The target was a Roadblock/LAMTOR2 domain-containing protein from Saprolegniaceae.

Target sequence: MAVSSWDEASLPWAKFVEDLRVTGSHGPMFAGIIVFNPQGTVLHEEGWFNTTDAASKAALFAASTDDAMAISTIALGSDAFQVVRNDFGNLGAVGRHQRTGLLTQRSRIGVVATVIAWPHRLTTTWATMEAFGHRLRSAS

Starting minibinder sequence: MKESEEEEEREERIRKAINKMQEAVLELIWEGILGKEDGKLSKKEFKKYKKELRKKFKQYLKINKEIVKKYFDKNMEIIKKFQ

Computed backbone of the complex, before any changes:
């Protein structure tokens, strides 16, 4: 059994993140996954987020926890992600210059954000993220 | 008591309508705009998507006309950025 890098406080996240490791007909559904605790500390990152700078991750967390829902653009990954949907921190956004999407789910124990790249279908990935978010908020 | 519950139900219907309208806009951008080879809309395509979005938003007018018009205009400005 491989030793997880998750500490004891992050054990629920290891289980939830595994639900996002879905493979479709075009490969892994999510090109990147990042998990923040409620204070904005990165607990986990993989894929697309491995090359993303700290300021971009902080901007993402700030947008995902903005109770005023006023943030409309996120500088992330050398692009400006246009926020289209914000449901109390549950974001749906698209890159202005890249064929990438950003979906997030907020809970009491933190924020999970995922990146979707073309040609994955946004409607399918959206439904998966919404179901994931429901399970996350119900369990925490 | 009953008035408070009715107000909460009305506010929830408005929130759900906003979310559904925003989902329709995300789908339009992702499937309709970003799926194109150059990722841009011609004038003809823009008019077509404007009509499609207006039709999808029309069902929510009875819930709150002002909110529907606000989000339609906001999202049309977003879509214009892809022309």
């Amino acid at each position: 059994m491989a030793v997880s890098s998750w500490d004891e406080a992050s054990l629920p996240w290891a289980k939830f993140v595994e639900d996002l490791r879905v493979t479709g007909s075009h490969g892994p559904m999510f090109a990147g996954i990042i998990v923040f605790n409620p204070q904005g500390t990165v607990l986990h990152e993989e894929g697309w987020f491995n090359t993303t700078d700290a300021a971009s991750k902080a901007a993402l967390f700030a947008a995902s926890t903005d109770d005023a829902m006023a943030i409309s653009t996120i500088a992330l990954g050398s692009d400006a992600f246009q926020v289209v949907r914000n449901d109390f921190g549950n974001l749906g956004a698209v890159g202005r210059h890249q064929r990438t999407g950003l979906l997030t789910q907020r809970s009491r124990i933190g924020v999970v954000a995922t990146v979707i790249a073309w040609p994955h279908r946004l409607t399918t990935t959206w439904a998966t993220m919404e179901a994931f978010g429901h399970r996350l908020r119900s369990a925490s | 008591m009953k008035e408070s519950e009715e107000e909460e139900e009305r506010e929830e219907r408005i929130r759900k309508a906003i979310n559904k309208m925003q989902e329709a806009v995300l789908e339009l951008i992702w499937e309709g705009i970003l799926g194109k080879e150059d990722g841009k809309l011609s004038k003809k395509e823009f008019k077509k998507y404007k009509k499609e979005l207006r039709k999808k938003f029309k069902q929510y007018l009875k819930i709150n006309k002002e909110i529907v018009k606000k989000y339609f205009d906001k999202n049309m400005e977003i879509i214009k950025k892809f022309q």

All structures and binding outcomes described here were predicted by computation, not measured.

## Round 1: F82R

The binder bearing F82R was predicted to perform far worse than the starting design. F82, in the binder's third helix, had only grazed the target's V94, G95 and R96, and with arginine there the binder could not be placed with confidence. A positive charge beside the target's R96 may have been unfavorable.

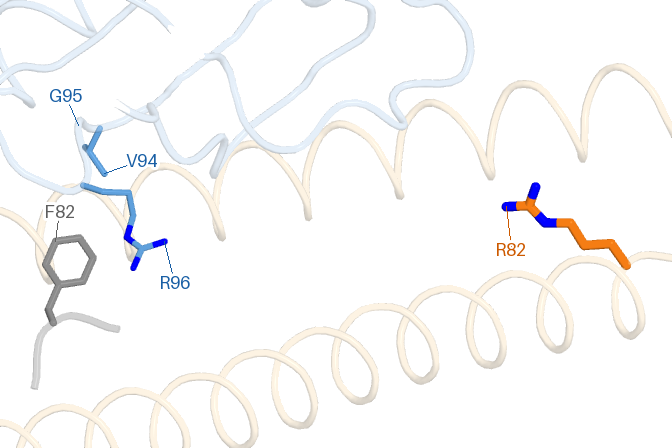
F82R laid onto the earlier design's pose, with the old side chain gray, the new one orange, and target residues V94, G95 and R96 blue. Here and below, any dashes link polar atoms that lie close in one sampled model; the text counts only contacts that most of the models share.

## Round 2: L26W/E37Y

With L26W/E37Y in place, predicted binding was much poorer. L26, in the first helix, had rested against the target's V84, G92, L122 and W126, while the backbone of loop residue E37 had hydrogen-bonded to the target's R99. No reliable binding arrangement emerged. Tryptophan may have crowded the leucine's site, but the two changes could not be judged separately.

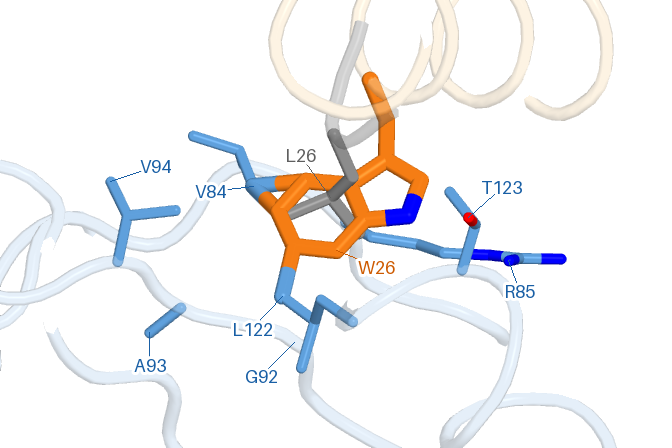
L26W with target residues including V84, G92 and L122.

## Round 3: E37I

E37I was expected to weaken binding sharply. The modelled complex became uncertain. Isoleucine could in principle have made the same backbone hydrogen bond to the target's R99, so the cause may have been the lost negative charge or an altered loop shape.

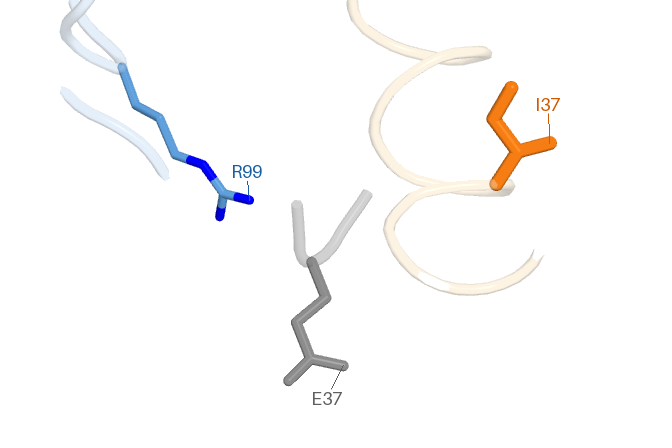
E37I laid onto the earlier design's pose, with target R99.

## Round 4: E31W

E31W gave a predicted poorer binder than the starting design. In the first helix, E31's salt bridge to the target's R121 gave way to packing against W118, P119 and R121. The binder's loop contacts also shifted: D38 engaged the target's R99 and W118, and K36 lost its backbone hydrogen bond to R99. The bulky ring may have disturbed this edge of the interface.

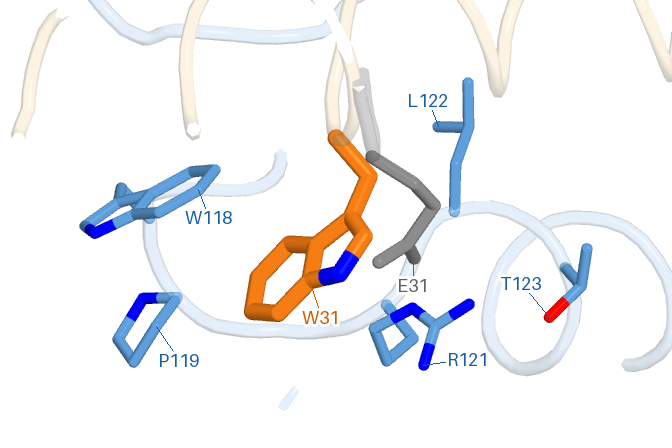
E31W with target residues including W118, P119 and R121.

## Round 5: N19S

The binder bearing N19S was predicted to perform much like the starting design, which was retained. N19, in the first helix, had hydrogen-bonded to the target's D87, and serine bonded to R85 instead. The binder's Q22 moved its hydrogen bond from the backbone of target V84 to that of N86. One small polar side chain apparently could stand in for another.

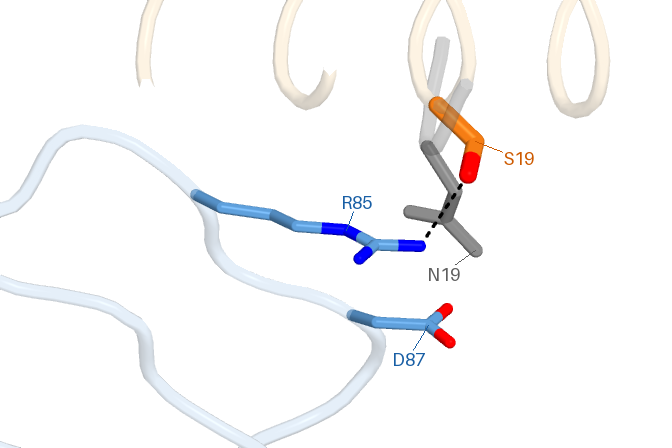
N19S with target R85 and D87.

## Round 6: W30V

With W30V in place, modelled binding fell steeply. From the first helix, W30 had packed against the target's R99 to G101, I116 to W118, R121 and L122, and hydrogen-bonded to the backbone of H120. The valine variant had no dependable placement. Valine was probably too small to fill this site, and it lacked the ring NH that lets tryptophan donate a hydrogen bond.

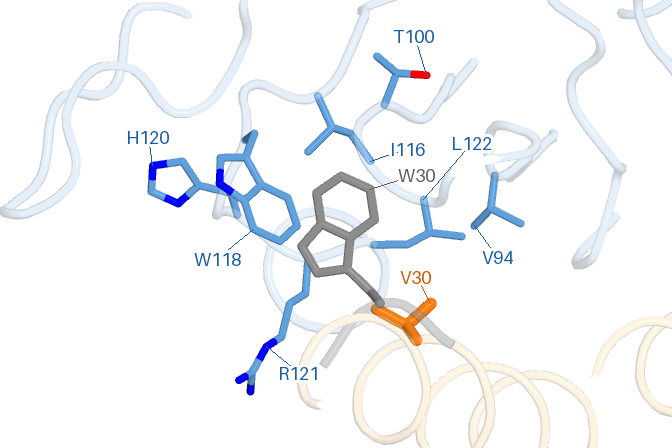
W30V with target residues including T100, I116, W118 and H120.

## Round 7: K51E

K51E was expected to improve binding, and the variant became the best design so far. Neither residue at this second-helix position touched the target consistently, so contacts did not explain the gain. An effect on the binder's own fold or overall charge was possible.

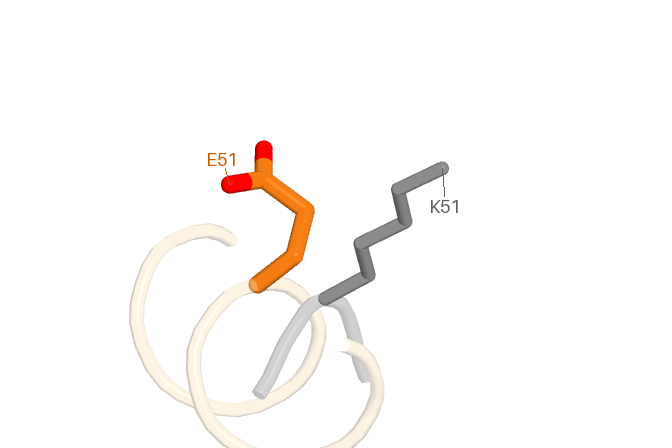
K51E, with no target residue close enough to be drawn.

## Round 8: L26M/K36Y

L26M/K36Y yielded a far poorer predicted binder than the best design so far. L26 had packed against the target's V84, G92, V94 and L122, and loop residue K36 had only brushed R99. The variant's position on the target was unresolved. Flexible methionine may have fitted less snugly, or tyrosine may have upset the loop.

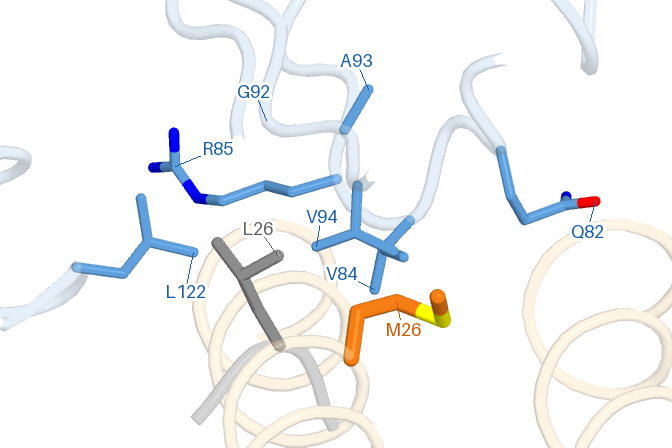
L26M laid onto the earlier design's pose, with target residues including V84, G92, V94 and L122.

## Round 9: E23L/E31R

The binder bearing E23L/E31R outperformed the best design so far in prediction, and both changes were carried forward. In the first helix, E23 had scarcely reached the target's W126, whereas leucine packed against it, a natural pairing of nonpolar surfaces. E31 by now made only faint contact with the target's W118, R121 and L122, and arginine placed a like charge near R121. The leucine packing was the more obvious benefit, but neither change was tested alone.

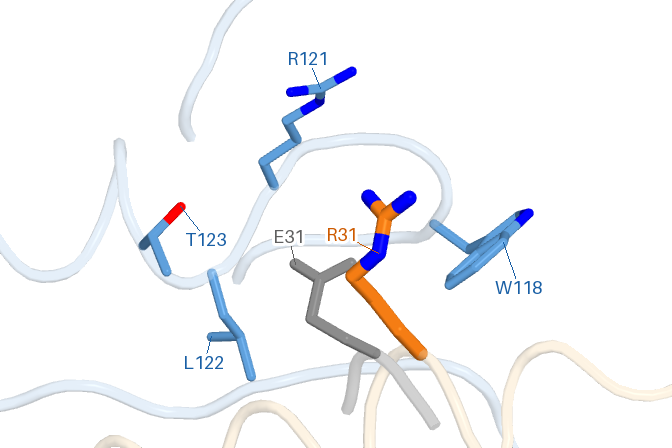
E31R with target W118, R121, L122 and T123.

## Round 10: E37R

With E37R in place, the binder was predicted to bind much less well. E37 had no persistent target contact in this design. Arginine added a hydrogen bond to the backbone of the target's H97, and the binder's E27 and R31 gained contacts too, so the contacts did not account for the decline. As with E37I, a negative charge had been removed near the target's R96 and R99, which may have mattered.

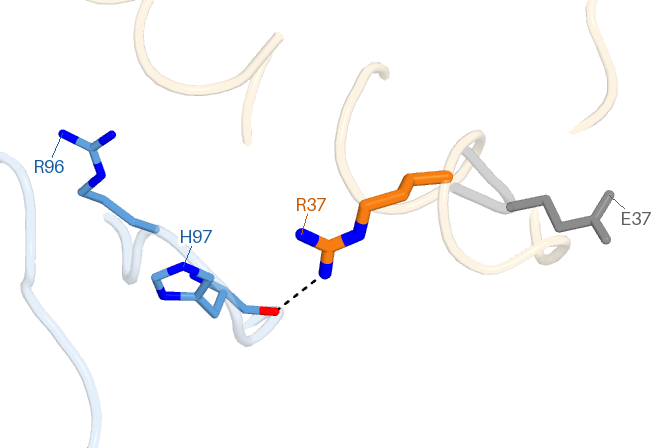
E37R with target R96 and H97.

## Round 11: F82W

F82W was expected to strengthen binding and joined K51E and E23L/E31R in the best design so far. Phenylalanine had packed against only the target's R96. Tryptophan reached the target's Q82 and V94 as well and hydrogen-bonded to the backbone of R96. Together with F82R, this suggested that the site suited a broad, uncharged ring able to form a hydrogen bond.

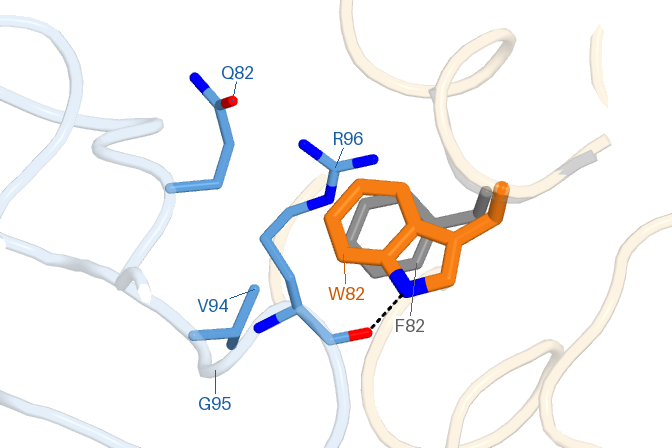
F82W with target Q82, V94, G95 and R96.

## Round 12: L34N/E37R

L34N/E37R produced a much poorer predicted binder. L34, at the end of the first helix, had packed against the target's V94 and made a backbone hydrogen bond to R99; asparagine lay against R99 and W118 instead. Binder position 37 traded a faint touch on R99 for a hydrogen bond to the backbone of target R96, and the binder's N19 lost hold of target D87. Since E37R had already been costly alone, asparagine's share was unclear.

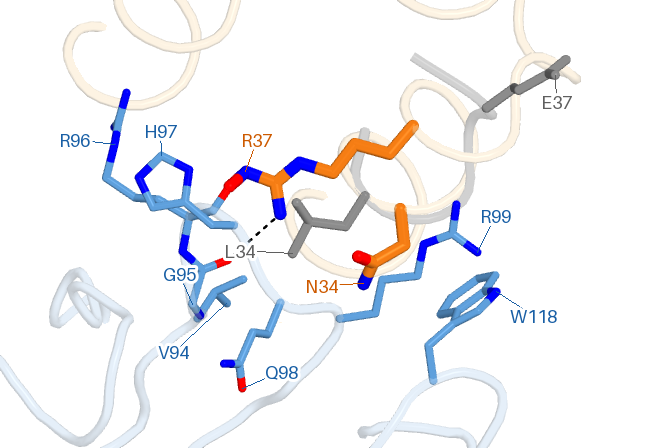
L34N/E37R with target residues including V94, R96, R99 and W118.

## Round 13: N19A

The binder bearing N19A fell far below the best design so far in prediction. N19 had hydrogen-bonded to the target's R85 and D87, while alanine only skimmed R85. The binder's Q22 also stopped packing against target V84. Because serine had been tolerated in the starting design, the likely requirement was a side chain that could hydrogen-bond.

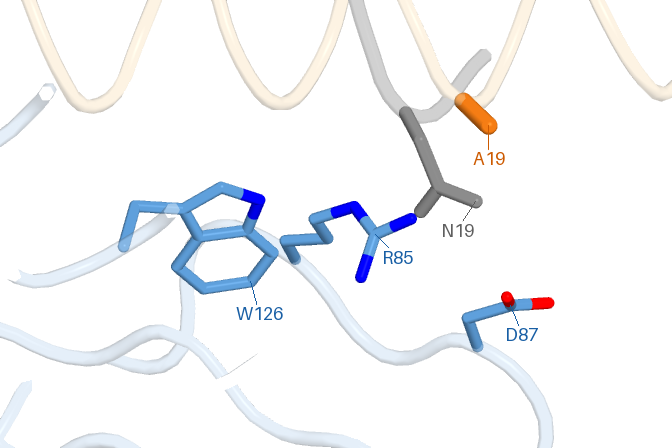
N19A with target R85, D87 and W126.

## Round 14: L34N

With L34N alone in place, modelled binding was again much weaker. Asparagine kept the backbone hydrogen bond to the target's R99 but left V94 for R99 and W118. The binder's N19 and W82 also lost hydrogen bonds to the target's R85 and R96, respectively. Both L34N variants gave up this position's packing on V94, suggesting that it needed a nonpolar side chain.

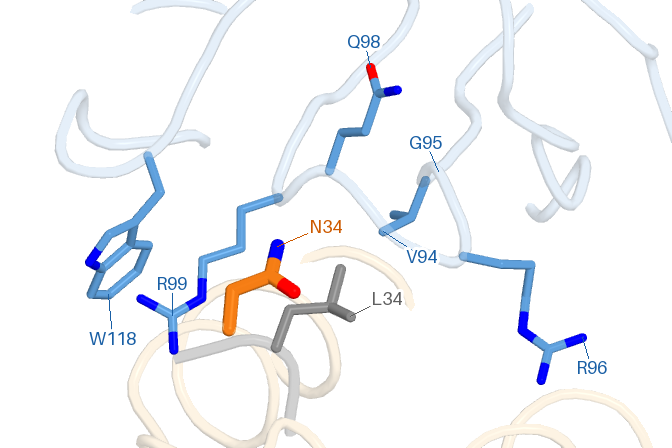
L34N with target residues including V94, R99 and W118.

## Round 15: N19A/D73N

N19A/D73N was expected to weaken binding greatly. Alanine again forfeited the hydrogen bonds to the target's R85 and D87, this time just grazing W126. Position 73, in the binder's third helix, made no lasting target contact with either side chain. N19A could have accounted for the loss, and D73N did not rescue it.

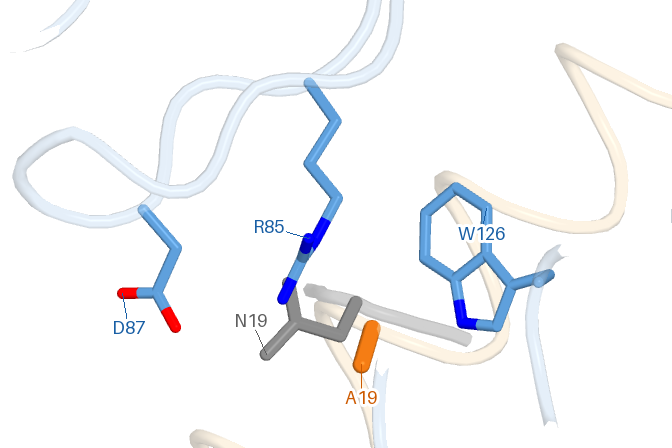
N19A with target R85, D87 and W126.

## Round 16: Y71D

Y71D gave a far poorer predicted binder than the best design so far. Neither residue at this third-helix position held a target contact, yet the binder's N19 lost target D87 and its W30 lost R99, while a few other contacts appeared. Replacing a large ring with a short, charged side chain may have disturbed the packing between the binder's helices.

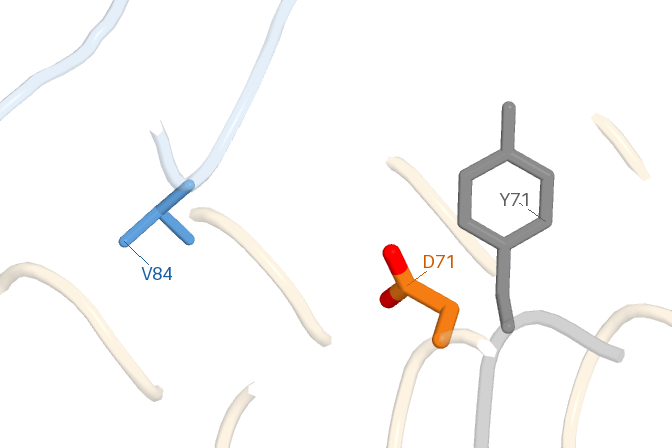
Y71D with target V84.

## What the target wanted from a binder

The best design overall carried E23L/E31R/K51E/F82W. It had a confidently modelled interface and was predicted to bind far better than the starting design.

Final sequence: MKESEEEEEREERIRKAINKMQLAVLELIWRGILGKEDGKLSKKEFKKYKEELRKKFKQYLKINKEIVKKYFDKNMEIIKKWQ

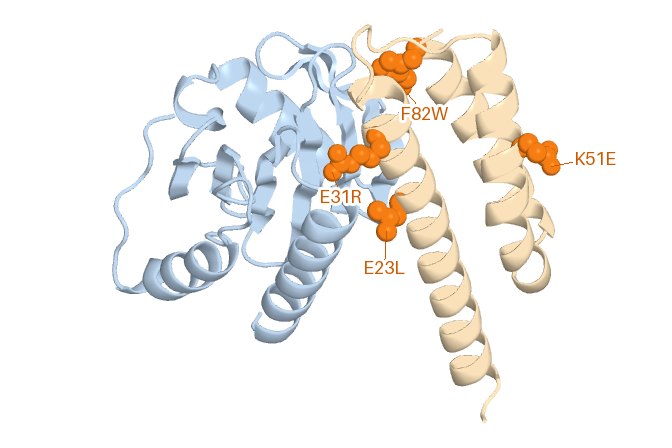
The final complex, with the target pale blue, the binder pale orange, and side chains that differ from the start shown as orange spheres.

The predictions favored a first helix with a nonpolar face: W30 against the target's T100, I116, W118 and L122, L26 against V84, L122 and W126, and L34 against V94. Leucine at binder position 23 extended that face to the target's W126, although its benefit was seen only together with E31R. At one end, the predictions favored a hydrogen-bonding side chain at binder position 19, near the target's R85 and D87. In the third helix, they favored tryptophan at position 82, against the target's Q82, V94 and R96. Away from direct contact, they preferred glutamate at binder position 51 and tyrosine at 71.

The predictions argued against a small residue at binder position 30, a polar one at 34, alanine at 19, tryptophan at 31 and arginine at 82. Every variant that replaced E37 also fared badly, as did both that replaced L26, though L26 was never changed alone.